Fitting a nanobody to a DUF4440 domain

A phenylalanine sits on a strand of this target, beside a helix rich in small side chains, offering a binder a broad, greasy ring to lean on. The target is a DUF4440 domain-containing protein from Actinomycetota, and the binder is a nanobody. All structures and binding outcomes here come from computation rather than measurement.

Target sequence: MDDVESVLLSLKEQALAATKRGDGEFYRGYVADDAVAIVPVGVFDKAGIVAAMSAPGGGFQSTSITDTRVKVLNDDTGIVTYVAEFPGRGSVFVTTVYVRRDGQWQGVLYQQTPLRAQA

Starting nanobody: QVQLQESGGGLVQAGGSLRLSCAASGRQFHRKRTGWFRQAPGTEREFVAAIQYAHLMNYYADSVKGRFTISIDKAKNTVYLQMNSLKPEDTAVYYCAADFLMWFVAWQMYWGQGTQVTVSS

The predicted pose of the binder on its target:
């Protein structure tokens, strides 16, 4: 059985891949029913997350992901953070809080914090 | 380049109905997401509803599901939000948005100017 850190890193990679292909349906299992996303444009519930991640024909292609960190709080709770850079458009610091409920890991909080672009 | 113009807001009593329109000019709502957000004073802007053109898939926030219906007239490049059984909690400025994605949504989104909806008791 994979440890918590390995499981959460795998989920982060699966979510990034789903975002890149524009597969919002992936998010129905990936986030909890009580999930909230807080991003610069506004606040989304689960239905809004699925809608916002759905892009038939593809999602974002030009993204650099750096500085991935995992903080394991306990056997059922962990946090993954990373920096997402979009060339010419800036960077965001991404935070996802995951919980395990009934043997299933799901995201419950997703937050983007805009970072200042270097001059 | 896309320009969006909302209309159809106003004052209505609780239990009433309104229909919002979002007309687009410029390029192409084809195969893209168009939706509605709202913001009440002192709160963050929140997702309300969206329509995905390719298969007419509709999405609704839990707070409006069953009361609001999103639809599209492709010939007029116009998206509608039919709001029924309105509650005072629905009072907000309603914004139309196109091409929103969770990742850096503001960079790829087109916003309208907003239309005020006020629901009185």
């Amino acid at each position: 059985m994979d440890d918590v850190e390995s499981v959460l890193l795998s989920l982060k990679e699966q979510a990034l891949a789903a975002t890149k292909r524009g597969d919002g349906e992936f998010y129905r299992g990936y986030v909890a029913d009580d999930a909230v996303a807080i991003v610069p444009v506004g606040v989304f519930d689960k239905a809004g997350i699925v809608a916002a991640m759905s892009a038939p024909g593809g999602g974002f292609q030009s993204t650099s992901i750096t500085d991935t960190r995992v903080k394991v709080l306990n056997d059922d709770t962990g946090i993954v953070t990373y920096v997402a850079e979009f060339p010419g458009r800036g960077s965001v610091f991404v935070t996802t809080v995951y919980v395990r409920r009934d043997g299933q890991w799901q995201g419950v909080l997703y937050q983007q914090t805009p970072l200042r672009a270097q001059a | 380049q896309v320009q969006l113009q909302e209309s159809g807001g106003g004052l209505v009593q609780a239990g009433g109905s309104l229909r919002l329109s979002c007309a687009a000019s410029g390029r192409q709502f084809h195969r893209k997401r168009t939706g509605w957000f709202r913001q009440a004073p002192g709160t963050e802007r929140e997702f309300v509803a969206a329509i995905q053109y390719a298969h007419l898939m509709n999405y609704y926030a839990d707070s409006v599901k069953g009361r609001f219906t999103i639809s599209i007239d492709k010939a007029k490049n116009t998206v509608y939000l039919q709001m029924n059984s309105l509650k005072p909690e629905d009072t907000a400025v309603y914004y139309c948005a196109a091409d929103f994605l969770m990742w850096f949504v503001a960079w790829q989104m087109y916003w309208g100017q907003g239309t005020q909806v006020t629901v009185s008791s």

Numbering runs sequentially along each chain, not by an antibody scheme. That phenylalanine is the target's Phe44, touched by the nanobody's framework residues Phe37 and Phe47 and by Phe100 and Met102 in its CDR3 loop. Each mutant is compared with the parent sequence, meaning the best design so far, and mutations always refer to the nanobody.

The model predicts greatly impaired binding for F100Y. The original ring rests on the target's Phe44 and Ala52, while tyrosine finds no steady contact. The nanobody shifts, and its Met102 leaves the target's Val39, Phe44 and Ile49. An added hydroxyl may be hard to accommodate in this nonpolar spot.

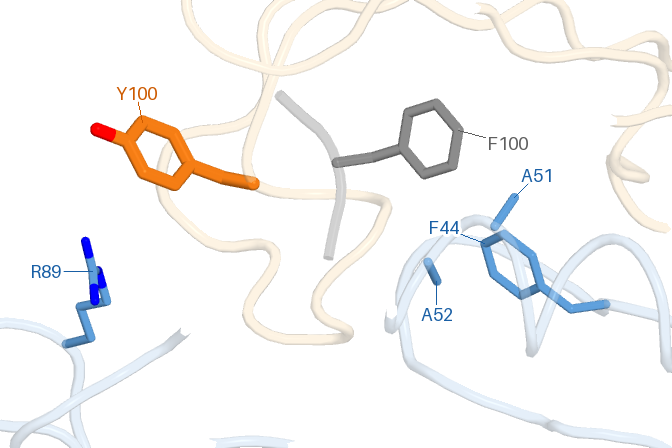
F100Y near the target's Phe44, Ala51, Ala52 and Arg89, with the old side chain gray, the new one orange and target residues blue. The close-ups each come from a single predicted structure, whose polar contacts are dashed; the description keeps to bonds found in a majority of the models.

For R33G with Q52T, the predicted call is about even, and the parent stays. In CDR1, glycine gives up arginine's hydrogen bond to the target's Ser54 backbone and its contact with Ala55. Position 52 in CDR2 only grazes the target either way. The pose moves and Met102 again loses contacts, but the nanobody's Leu101 and Trp103 gain some, perhaps compensating.

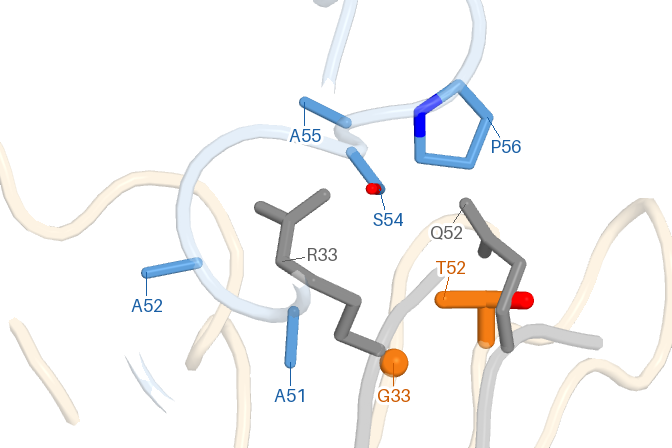
R33G and Q52T beside the target's Ala52, Ser54, Ala55 and Pro56.

Relative to the parent sequence, Y59I with F100D is expected to strongly disfavor the complex. In CDR2, Tyr59 covers the target's Val50 and Ala51, whereas isoleucine reaches only Ala51. Asp100 trades the ring's packing for a salt bridge to the target's Arg89 in a shifted pose. A new charge pair is no guarantee of a better interface.

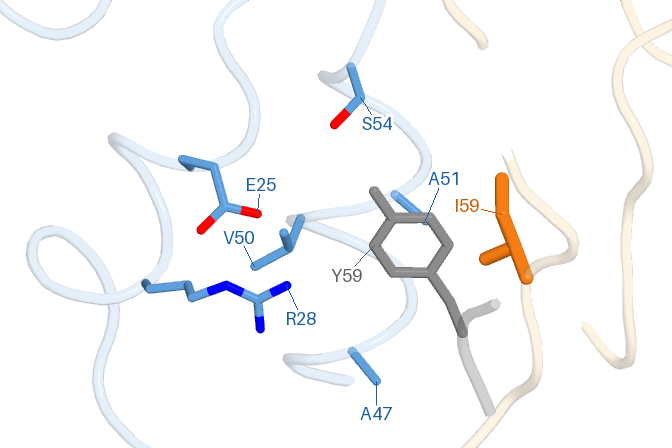
Y59I near the target's Ala47, Val50, Ala51 and Ser54.

Y59I alone also gives much poorer predicted binding. The model cannot place this mutant with confidence, so there are no new contacts to read. Plausibly, a short, branched side chain cannot replace a flat ring lying across the target's helix.

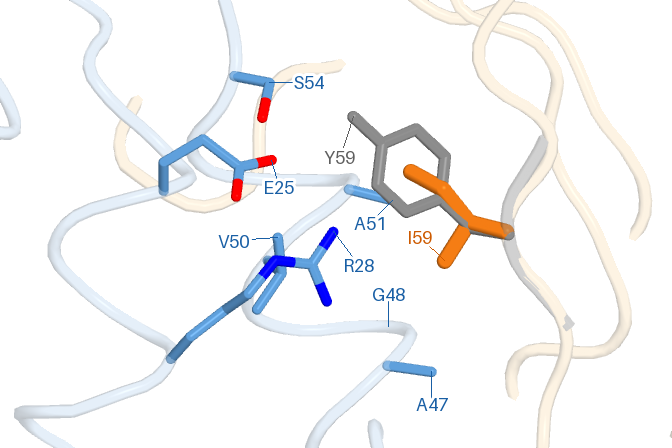
Y59I, laid onto the parent's pose, near the target's Val50, Ala51 and Ser54.

The computed call on Q108A is far worse. Gln108 in CDR3 has no steady hold on the target, yet the mutant yields no reliable pose. The contacts do not explain this.

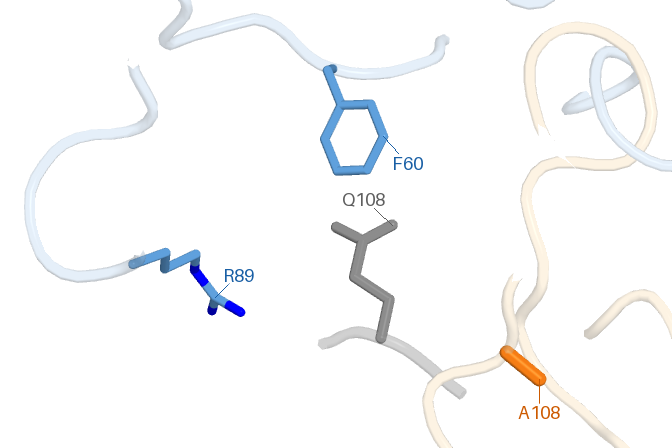
Q108A, laid onto the parent's pose, with the target's Phe60 and Arg89.

A50F, in CDR2, is predicted to work heavily against complex formation. Alanine just brushes the target's Ala51, and phenylalanine packs against both Ala51 and Ala52. However, the nanobody's Tyr59, Phe100 and Met102 lose the target's Val50, Ala52 and Val39, respectively. The extra bulk seems to crowd out existing packing.

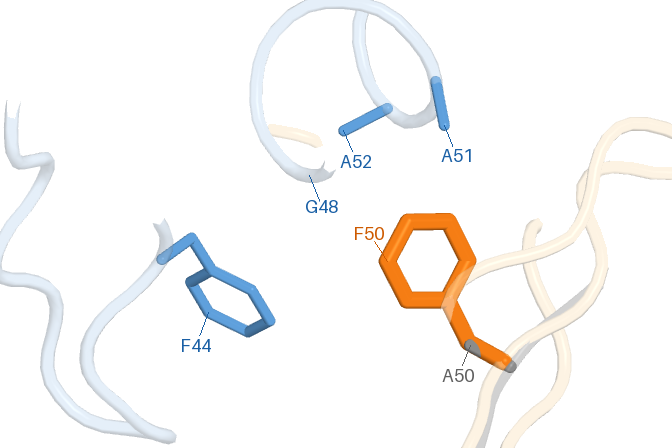
A50F, with the old binder laid onto the new pose, near the target's Phe44, Ala51 and Ala52.

Modelled binding improves with L101I, and this mutant becomes the parent sequence. Leucine at this CDR3 position skims the target's Ala52 and Ala55, and isoleucine skims Val41 and Ala52. Such faint contacts do not account for the gain, though branching nearer the backbone might help shape the loop.

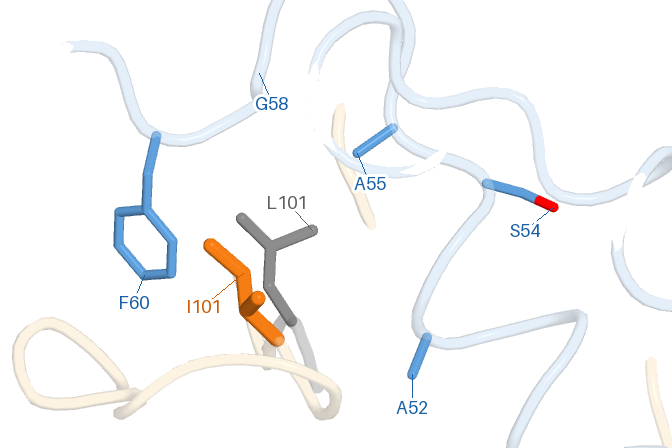
L101I near the target's Ala52, Ala55, Gly58 and Phe60.

For M102P, the prediction is worse. Methionine reaches among the target's Ala37, Val39, Phe44, Ile49, Ala52, Met53 and Tyr110, and its backbone hydrogen-bonds to Gln112. Proline keeps only Ala52 and Met53. It is probably too short for this hydrophobic pocket, and it has no backbone NH to donate.

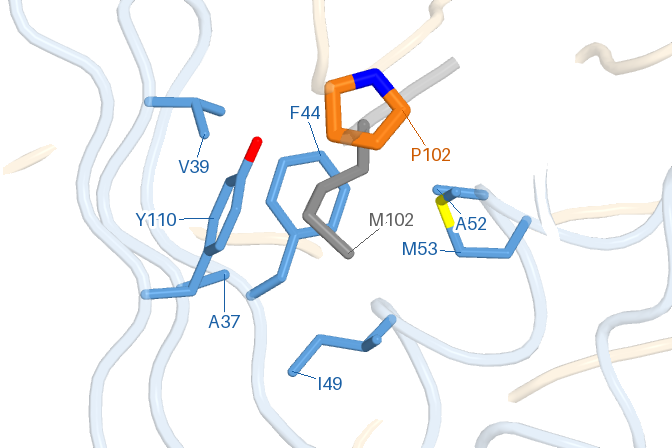
M102P among the target's Val39, Phe44, Ile49, Ala52, Met53 and Tyr110.

Against the parent, Y59W with I101L looks far less favorable in the model. Tyr59 by now also hydrogen-bonds to the target's Ser54. Tryptophan touches Ala51 and Ser54 but loses that bond and Val50, while the restored leucine makes only glancing contact. The pose shifts, pulling the nanobody's Phe100 off the target's Phe44 and Ala52. The larger ring may fit poorly, but the reversal at 101 could also contribute.

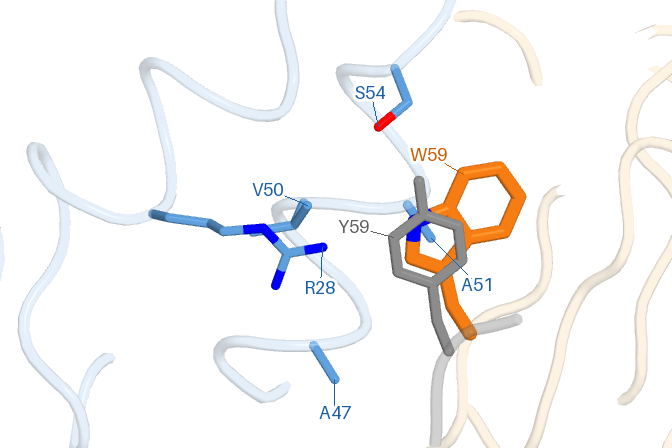
Y59W near the target's Val50, Ala51 and Ser54.

The model gives improved binding for I101F with W107E, and both are carried forward. Where isoleucine hardly touched, Phe101 packs on the target's Ala52, Met53 and Gly57. Further along CDR3, position 107 swaps packing on the target's Arg89 for a hydrogen bond to the Gly58 backbone. The nanobody's Arg45 and Val105 gain hydrogen bonds to the target's Val41 and Arg89, though Arg33 loses its bond to Ser54. A ring plausibly suits these small and nonpolar neighbors, and a carboxylate suits exposed backbone, but neither mutation can be credited alone.

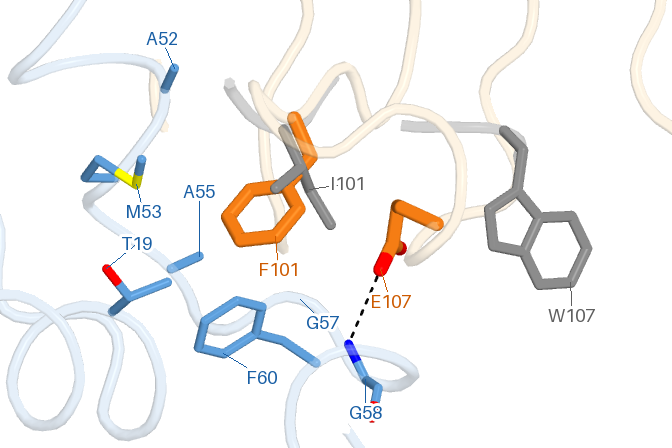
I101F and W107E near the target's Ala52, Met53, Gly57, Gly58 and Phe60.

F100E draws a computed verdict of far worse. Glutamate holds nothing steadily where phenylalanine met the target's Phe44 and Ala52, and the nanobody moves, taking Met102 off Phe44 too. As with tyrosine and aspartate, a polar group appears unwelcome here.

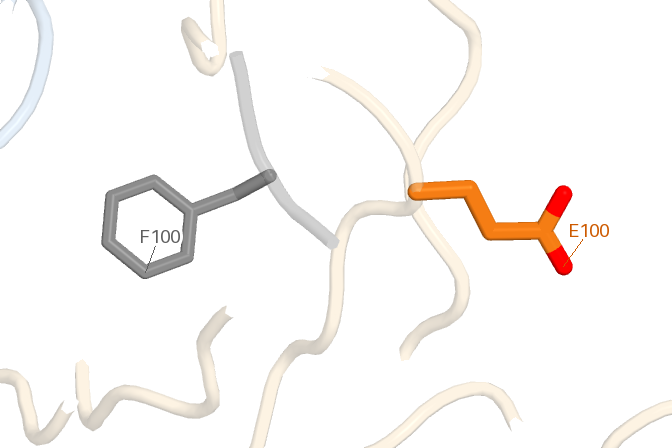
F100E, with the old binder laid onto the new pose and no target residue close enough to draw.

Compared with the parent sequence, F101P is expected to disfavor the complex sharply. Proline gives up the target's Met53 and Gly57 and scarcely reaches Ala52. The recently gained hydrogen bonds to the target's Val41 and Arg89 also vanish. Leucine and isoleucine managed with little contact here, so proline's backbone constraint may add to the cost of losing the ring.

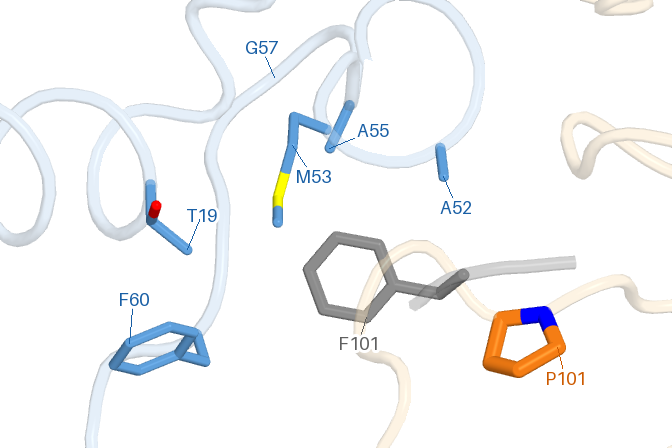
F101P near the target's Ala52, Met53, Gly57 and Phe60.

Predicted binding falls steeply with Y59S. Serine keeps a hydroxyl but only brushes the target's Ala47 and Ala51, losing the Val50 packing and the Ser54 bond. Taken with isoleucine and tryptophan, this suggests that the site wants tyrosine's particular combination of ring and hydroxyl.

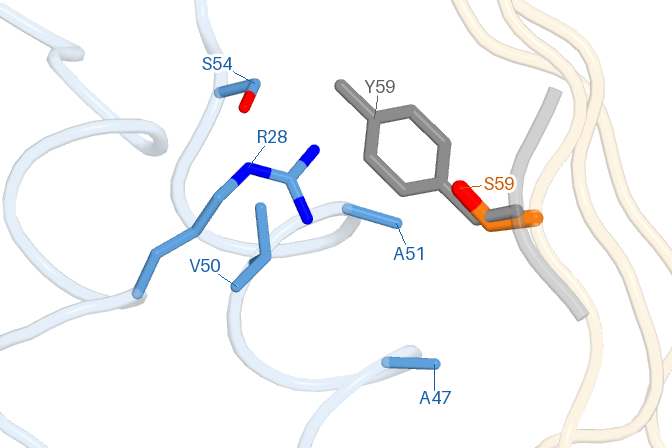
Y59S near the target's Ala47, Val50, Ala51 and Ser54.

The model's call on R33L with V105S is worse. Arg33 now rests on the target's Ala52, and leucine extends that to Ala51 and Ala55. In CDR3, Ser105 keeps the backbone bond to the target's Arg89 but loses valine's contact with Phe86. The nanobody's Phe100 also leaves the target's Ala52, and Phe101 leaves Met53. Either mutation could be responsible.

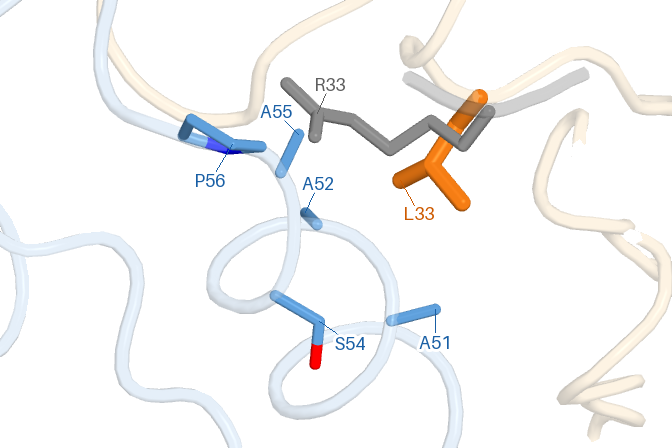
R33L beside the target's Ala51, Ala52, Ser54 and Ala55.

Relative to the parent, R33Y seems, in the model, to hinder complex formation greatly. Tyrosine touches the target's Ala55 instead of Ala52, and the nanobody's Tyr59 loses Val50 and Ser54. Since glycine was tolerated in an earlier double mutant, the trouble may be an ill-fitting ring more than a missing arginine.

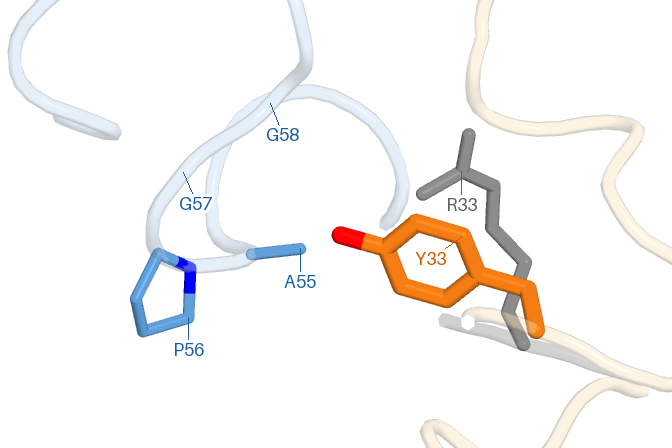
R33Y, with the old binder laid onto the new pose, near the target's Ala55, Pro56 and Gly57.

K32H with F104G leaves predicted binding badly impaired. In CDR1, histidine touches the target's Ala55, where lysine had no steady partner. In CDR3, glycine abandons the ring's packing on the target's Pro40 and Pro114, and the nanobody's Ala106 loses its backbone bond to Gly59. Prolines make good partners for aromatic rings, so that loss is a plausible cause, though it is not isolated.

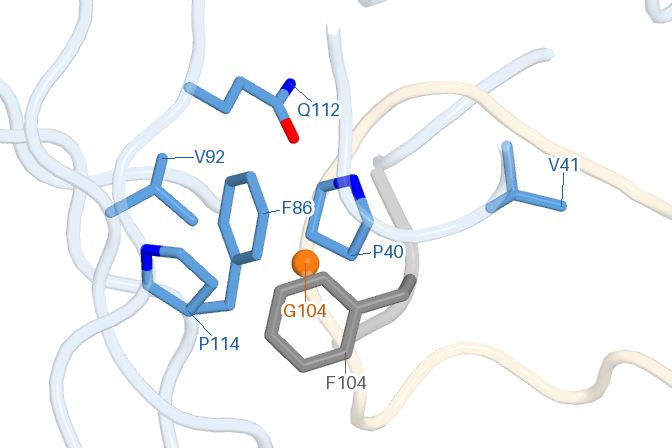
F104G near the target's Pro40, Gln112 and Pro114.

For K32M, the computed call is far worse, with no trustworthy pose. Lys32 makes no lasting target contact, so the contacts offer no explanation. The result does caution against blaming the previous outcome wholly on position 104.

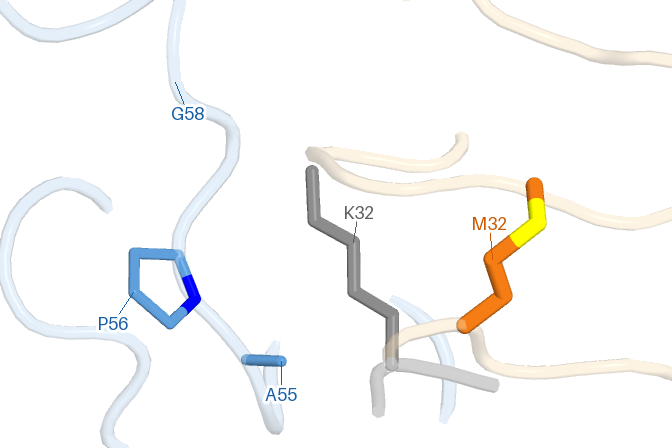
K32M, laid onto the parent's pose, near the target's Ala55, Pro56 and Gly58.

V105T is expected to make the complex less favorable than the parent's. Threonine keeps valine's contacts with the target's Phe86 and Arg89 and adds a hydrogen bond to the Gly58 backbone. Next door, though, the nanobody's Ala106 loses its backbone bond to the target's Gly59, and Phe104 leaves Pro114. As may also be true of serine, a hydroxyl here seems to suit the loop less well than valine's methyl.

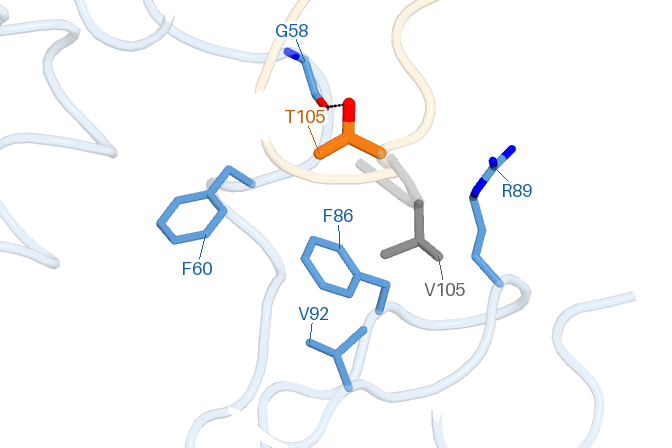
V105T near the target's Gly58, Phe86 and Arg89.

The best design overall is the I101F and W107E mutant, which differs from the start by L101F and W107E. It is predicted to bind far better than the starting nanobody, with a confidently modelled interface.

Final nanobody: QVQLQESGGGLVQAGGSLRLSCAASGRQFHRKRTGWFRQAPGTEREFVAAIQYAHLMNYYADSVKGRFTISIDKAKNTVYLQMNSLKPEDTAVYYCAADFFMWFVAEQMYWGQGTQVTVSS

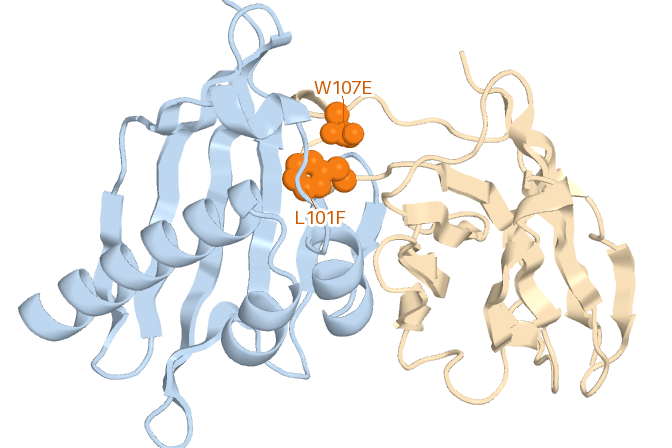
The final complex, with the target pale blue, the nanobody pale orange and the side chains changed by L101F and W107E as orange spheres.

For this target, the predictions favor a hydrophobic CDR3 with a polar edge. They favor phenylalanine at 100 against the target's Phe44 and Ala52, and a long, flexible methionine at 102 reaching toward Val39, Ile49 and Tyr110. Phenylalanine at 101 over the target's Met53 does best together with glutamate at 107 beside Gly58. Valine at 105 sits against the target's Phe86, and the Phe104 ring lies on its prolines. The nanobody's Trp103, set among the target's Phe60, Tyr82 and Phe86, looks central but is untested, as are framework residues Arg45 and Phe47, which pair with the backbone of the target's Val43.

Along the target's helix, the predictions favor tyrosine at the nanobody's position 59 and a small residue at 50. They argue against polar groups at 100 and 105, proline at 101 or 102, and a bulky ring at 33 or 50. They also favor keeping the nanobody's Lys32 and Gln108, which appear to matter without any steady contact. Above all, they discourage a new contact that comes at the expense of the packing around it.